# Exploring a minibinder for a YbaB/EbfC family protein

The target is a YbaB/EbfC family DNA-binding protein from Streptomyces.

Target sequence: MVQLEQAREQAHRTQQALAEVSATATSRDRMVSATVDAQGAVTGLKFHSTRYRSMAAAELSAALLDTIRQAQDEATAQVSQLLQPVMPGGLDLGDALGGRGDLSEMLDAFTHGSLPGQRG

Starting binder sequence: HPSFNSLMRLRVKMIKILIEIIIKFHFLRQIREESGEEPSEEAREVMKELLEELKELYKELEELLREFNEAA

The predicted pose of the binder on its target:
């Protein structure tokens, strides 16, 4: 009973910390900033100048998307830091999105039923 | 173009599911380590629920990853 409550508290603290993640990136020409949450969802865009008025639509779109991607990469780095204490050994959040093998290894260990302390 | 917007939405969804998997997996391991060989009936039920949720989350993530790779 006490052990279950301690484990639940750890998960709750991690979820609370993740809810507070906010990452902001600014474009190289400092025209725009993008802000994202822990999942990388865009929560804000801010234009710092009117330079966008002289840009071709495709150029503007590329600048915005690049800035959003930068913010998402920063959010992923922050999330990875927060999850590191609860994510022992081998799983990297950024690599997991790009590398299916890490997730497969985690599931194999999970479905195999092995306890972490029973490895030799 | 429109495929980039779709890829961003898929990425956000995949990250959300992956975070849920990591937290639930850690919770499951912590319960097992703290319970040892004689988990309480409540701990066993929570572990069973977590296992079922993890399997569903992995299936959903696997499907999203497949969709992401086809769109990229």

All structures and binding effects described here are computed predictions, not laboratory measurements.

## Design 1: L18→W

L18, in the binder's first helix, rests against target L93, A96 and L97. What happens when it becomes a bulkier tryptophan?

Prediction: The substitution is harmless but brings no advantage, so the starting binder remains the parent, the best design so far and the basis for the next. Tryptophan keeps target L93 and A96, loses L97 and reaches L83 and M87, apparently trading one set of hydrophobic contacts for a comparable one.

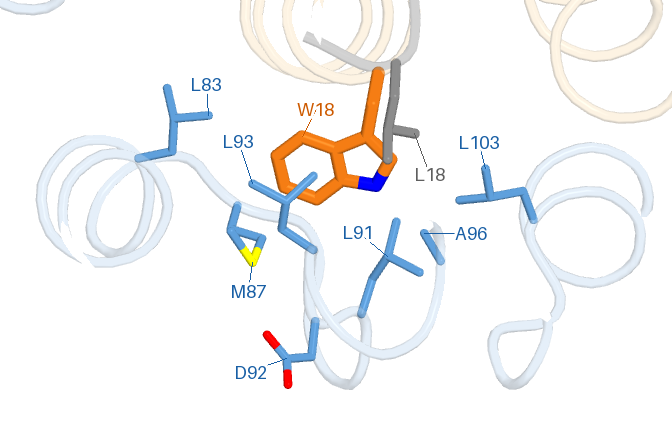
Binder L18→W, with the old side chain gray, the new one orange and target residues, including L83, M87, L93 and A96, blue. Dashes in these pictures mark polar contacts in a single prediction; the discussion ignores those that don't recur across predictions.

## Design 2: F25→S/L51→W

Binder F25, in helix 1, touches target M106 and F110, and binder L51, in helix 2, also meets F110. What follows from shrinking the first to serine and enlarging the second to tryptophan?

Prediction: The pair is helpful, and this design becomes the parent. S25 has no lasting target contact, W51 lies against target L115, and binder I22 and Y58 now reach target F110. Repacking around that ring may explain the gain, though neither substitution can be credited alone.

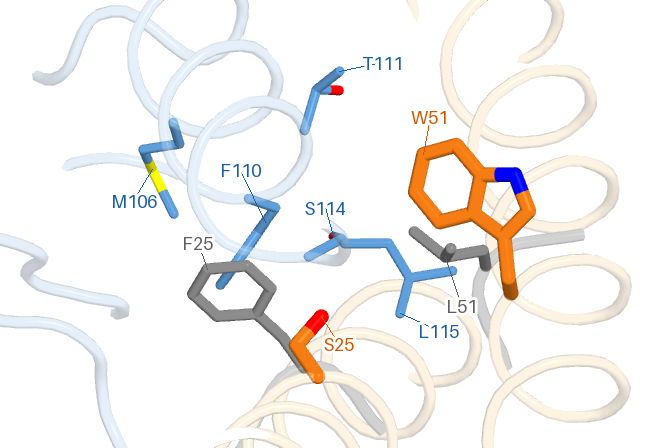
Binder F25→S/L51→W with target M106, F110, T111, S114 and L115.

## Design 3: I21→R/R32→H

In the parent's first helix, I21 contacts target F110 and R32 contacts target P116. How does the binder fare with arginine at 21 and histidine at 32?

Prediction: Together they are very harmful, and the parent is kept. The binder can no longer be placed reliably on the target, so its contacts are unknown. A charge in the hydrophobic packing around target F110 is a plausible cause, but the histidine could also contribute.

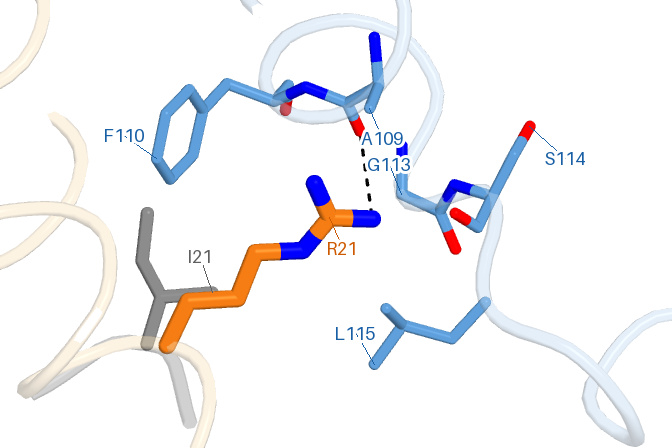
Binder I21→R with target A109, F110, S114 and L115.

## Design 4: I22→M/V46→K

Binder I22, in helix 1, nestles among target L83, V86, M87, L93 and F110, while binder V46, in helix 2, grazes target R8. What do methionine at 22 and lysine at 46 do?

Prediction: This combination is strongly harmful and is dropped, with no trustworthy model of the complex emerging. Flexible methionine may fit the hydrophobic cluster less well than branched isoleucine, or lysine may repel target R8. This design cannot separate the two.

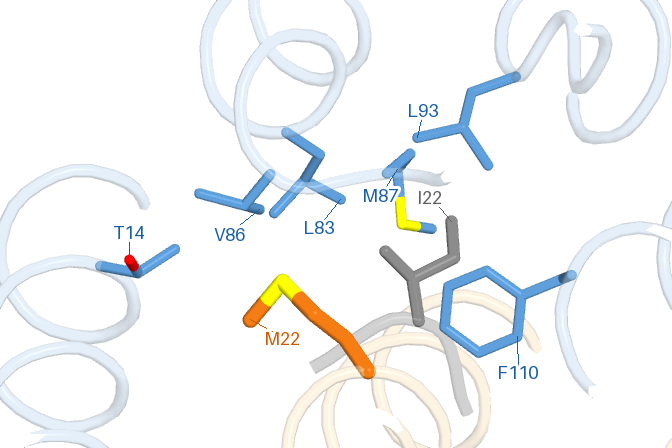
Binder I22→M with target L83, V86, M87, L93 and F110.

## Design 5: Y58→F

Binder Y58, in helix 2, lies against target F110 and T111. Does removing its hydroxyl to make phenylalanine matter?

Prediction: Losing the hydroxyl is harmless, with no clear benefit, so the parent keeps tyrosine. F58 touches target M106, L107 and F110, and binder F4 gains a contact with target R69. Both rings reach F110, suggesting that the hydroxyl adds little.

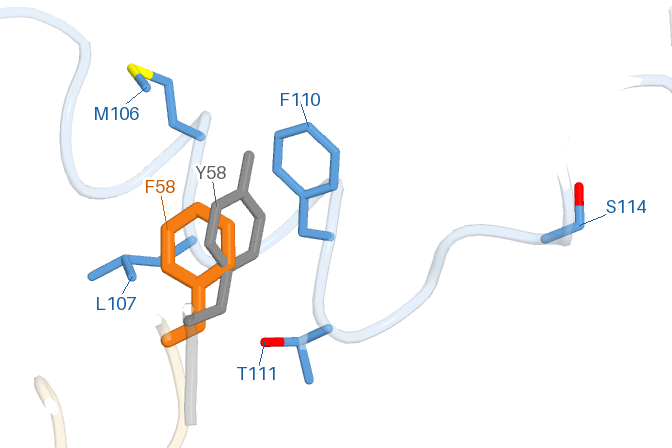
Binder Y58→F with target M106, L107, F110 and T111.

## Design 6: V12→I

Binder V12, early in helix 1, meets Q39 and A41 in a target loop. What does isoleucine's extra carbon change?

Prediction: The effect is neutral, and valine stays. I12 touches the same two target residues plus the intervening G40. Either branched side chain seems to cover this loop adequately.

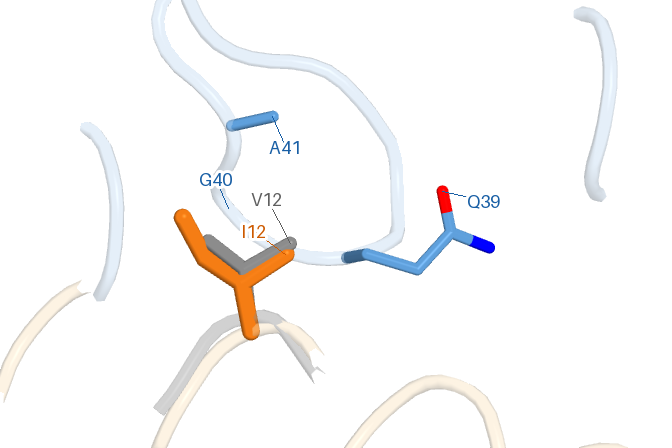
Binder V12→I with target Q39, G40 and A41.

## Design 7: L18→F

In the current parent, L18 of helix 1 touches target F110. How does a phenylalanine fare beside that aromatic ring?

Prediction: It is harmless but no improvement, and is not carried forward. F18 contacts target L93, A96, L97, L103, M106 and F110, while binder Y58 loses F110. That loss may offset the gains. As with tryptophan here, touching more residues need not improve a design.

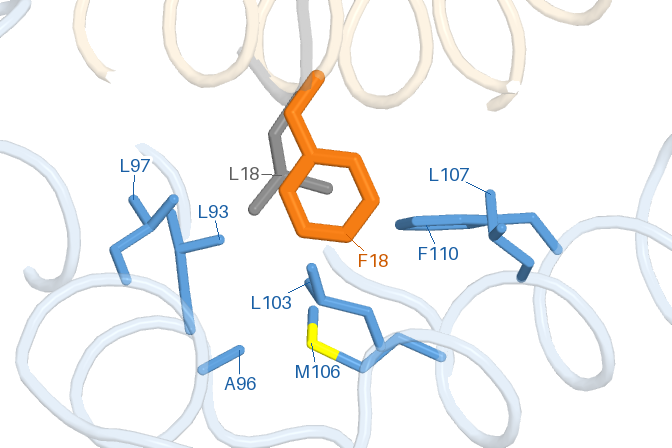
Binder L18→F with target L93, A96, L97, L103, M106 and F110.

## Design 8: K16→L/Q30→L

Along binder helix 1, K16 leans on target Q39, and Q30 touches target A7 and hydrogen-bonds to target Q10. What if both become leucine?

Prediction: The two leucines are severely harmful, so the parent stands. How this binder would sit on the target is uncertain. Leucine's side chain cannot hydrogen-bond to Q10 and may be a poor neighbour for polar Q39, so either substitution, or both, could be responsible.

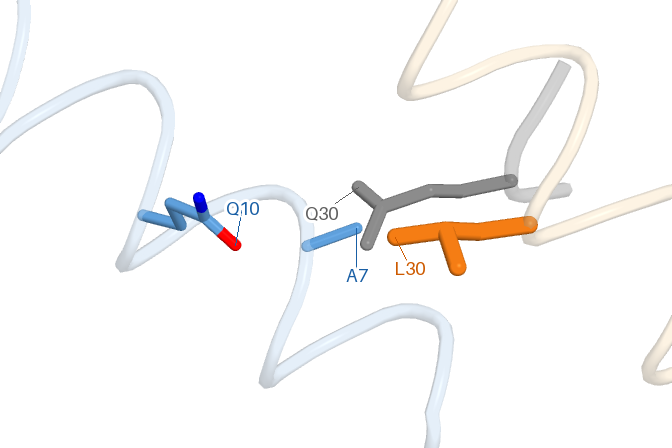
Binder Q30→L with target A7 and Q10.

## Design 9: I22→M/R32→K

Binder I22 occupies the cluster of target L83, V86, M87, L93 and F110, and R32, further along binder helix 1, meets target P116. What comes of pairing methionine at 22 with lysine at 32?

Prediction: The result is harmful, with no dependable bound arrangement, and the parent is unchanged. Lysine preserves the positive charge and methionine also appeared in design 4, so suspicion falls on I22→M. However, design 3 also replaced R32, and neither position has been changed alone.

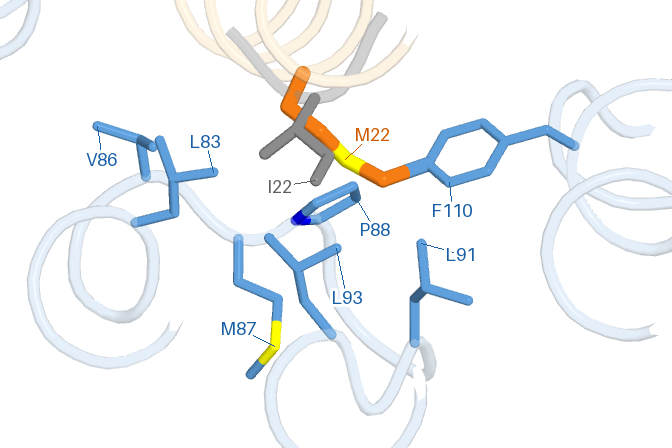
Binder I22→M with target L83, V86, M87, P88, L93 and F110.

## Design 10: I19→Q

Binder I19, in the middle of helix 1, makes hydrophobic contact with target V79 and L83. What happens with a polar glutamine there?

Prediction: Glutamine is very helpful, making this design the new parent. Q19 lies against target L18 and hydrogen-bonds to target Q39 and the backbone of target A38. Elsewhere, binder F4 loses its contact with target L65. The likely reason for the gain is that the amide satisfies polar groups on the target loop, which isoleucine cannot do. A position with hydrophobic neighbours can still have hydrogen-bond partners within reach.

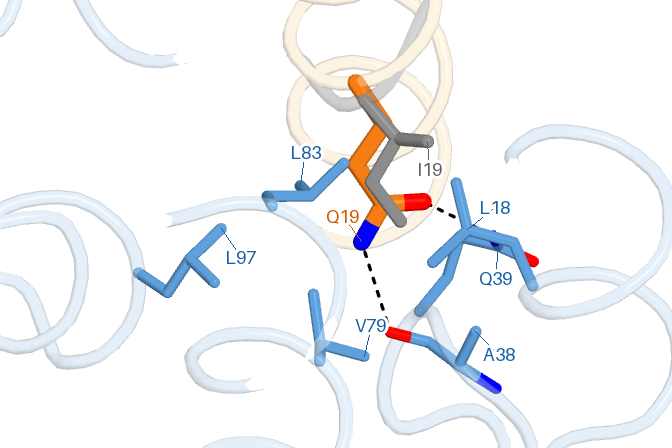
Binder I19→Q with target L18, A38, Q39, V79 and L83.

## Design 11: E42→N

Binder E42, in helix 2, touches target L4 and sits near target E5, another negative charge. What is the effect of a shorter, uncharged asparagine?

Prediction: The swap is harmless without being an advance, and glutamate is retained. N42 only brushes target L4. Relief from repulsion may be balanced by lost packing, or the repulsion may have mattered little.

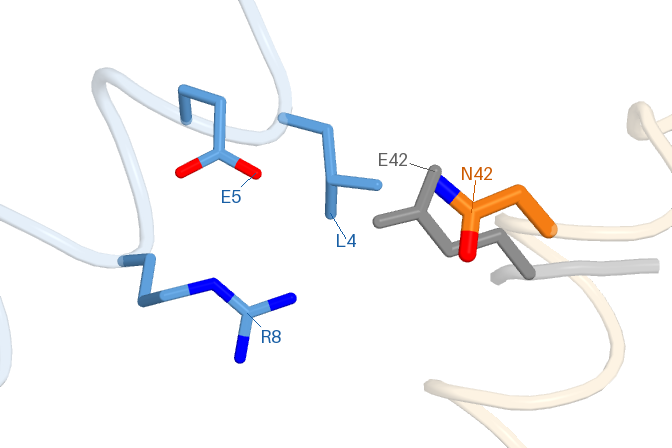
Binder E42→N with target L4, E5 and R8.

## Design 12: H26→M/F27→L

In binder helix 1, H26 contacts target V86, while F27 spans target L4, A7, R8 and A11. How do methionine and leucine compare with these two rings?

Prediction: Replacing both is highly harmful, and the parent keeps its rings. M26 retains target V86 and adds A11, but L27 reaches only target A7 and A11, and binder I23 loses target L83. Reduced coverage of the target's N-terminal helix is a likely cause, although the methionine may share the blame.

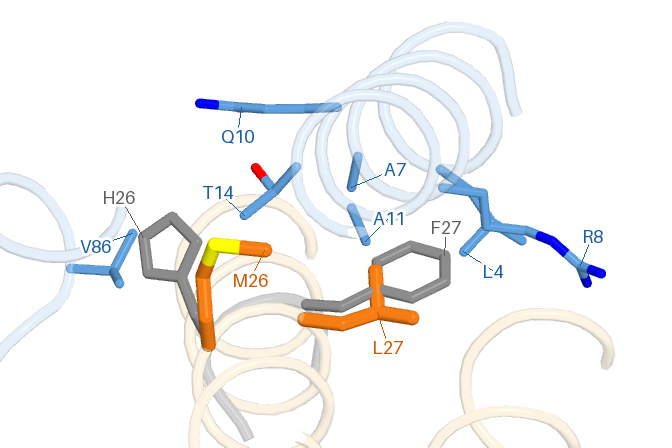
Binder H26→M/F27→L with target L4, A7, R8, A11 and V86.

## Design 13: I15→M

Binder I15, in helix 1, sits against target Q39 and L97. Does an unbranched methionine make a difference?

Prediction: Methionine is harmless here, and with nothing gained overall, the parent stays. M15 keeps both target partners while a few contacts come and go elsewhere. Branching therefore seems unimportant at this position.

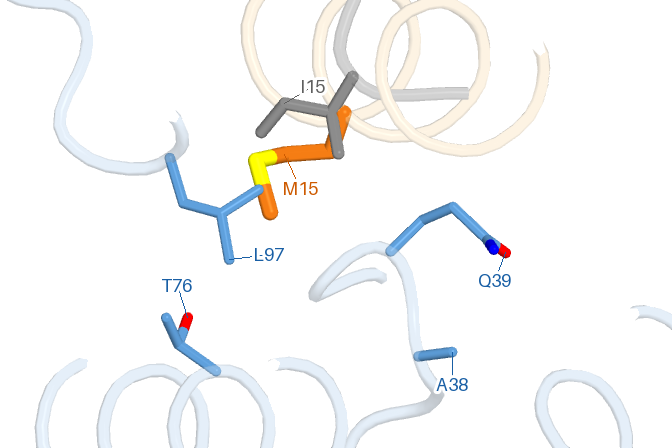
Binder I15→M with target A38, Q39, T76 and L97.

## Design 14: I21→V

Binder I21 reaches from helix 1 to target F110. What if it is trimmed to valine?

Prediction: The trim is essentially neutral and is not adopted. V21 makes no persistent target contact, binder L18 loses target F110, and binder Y58 loses target T111 and L115. These contacts appear dispensable, hinting that design 3 suffered from the added arginine or from R32→H rather than from losing isoleucine's contact.

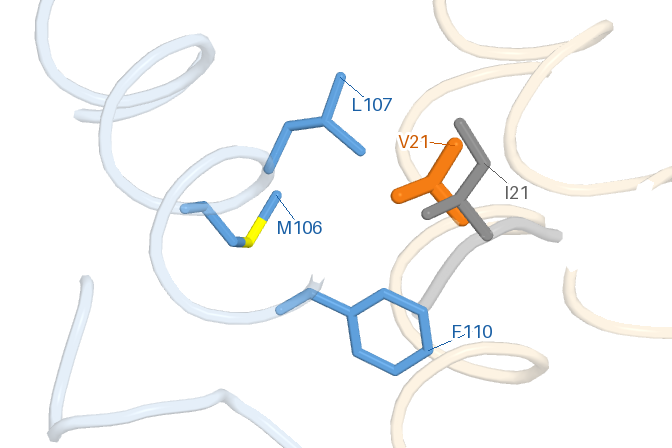
Binder I21→V with target M106, L107 and F110.

## Design 15: W51→A

In the parent, W51 of helix 2 only skims target P116. What happens when it is cut back to alanine?

Prediction: Removing the ring is harmless, though no better, so tryptophan remains. A51 has no stable contact with the target. This suggests that the gain in design 2 owed more to F25→S, but the parent has since acquired Q19, so the comparison is indirect.

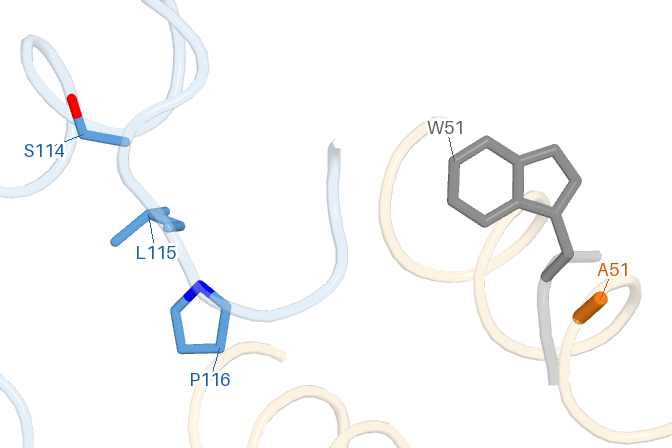
Binder W51→A with target S114, L115 and P116.

## Design 16: E34→I

Binder E34, near the end of helix 1, rests on target Q3. How does a hydrophobic isoleucine fare in place of this charged residue?

Prediction: The substitution is helpful and is carried forward. I34 still touches target Q3, while binder L65 gains target L103 and binder V46 loses target L4. Isoleucine may be easier to bury against the target helix than glutamate, but the contacts do not clearly explain the gain.

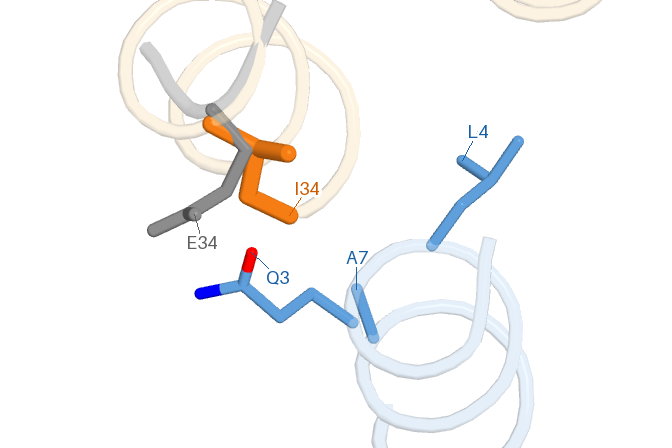
Binder E34→I with target Q3, L4 and A7.

## What the target wants from a binder

Design 16 is the overall best. It carries I19→Q/F25→S/E34→I/L51→W and is predicted to be far better than the start, with a confidently modelled interface.

Final binder sequence: HPSFNSLMRLRVKMIKILQEIIIKSHFLRQIREISGEEPSEEAREVMKELWEELKELYKELEELLREFNEAA

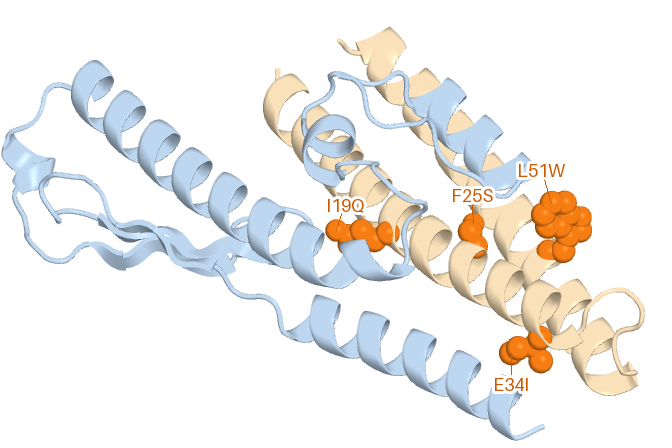
The whole final complex, with the target pale blue, the binder pale orange and the side chains that differ from the start as orange spheres.

The predictions favor a binder whose first helix carries most of the interface, combining hydrophobic packing with well-placed hydrogen bonds. The clearest preference is glutamine at 19, bonding to target Q39 and the A38 backbone. In the final model, binder E20, R29 and Q30 also hydrogen-bond to target Q15, the V86 backbone and Q10, respectively.

For packing, the favored binder places branched I22 against target L83, V86, M87 and F110, with binder H26 beside V86. Binder I23, aromatic F27, I31 and I34 line the target's N-terminal helix, with isoleucine preferred over glutamate at 34. From binder helix 2, an aromatic ring at 58 and leucines at 61 and 65 meet target F110, L107 and L103. Serine at 25 is favored, though tested only alongside another substitution.

Binder positions 12, 15, 18, 21 and 51 tolerate the other hydrophobic residues tried, without predicted benefit. The predictions argue against I21→R/R32→H, K16→L/Q30→L, H26→M/F27→L and both pairs containing I22→M. Because these came in pairs, the cautious course is to preserve binder K16, I22, H26, F27, Q30 and R32, and to avoid positive charges at 21 and 46.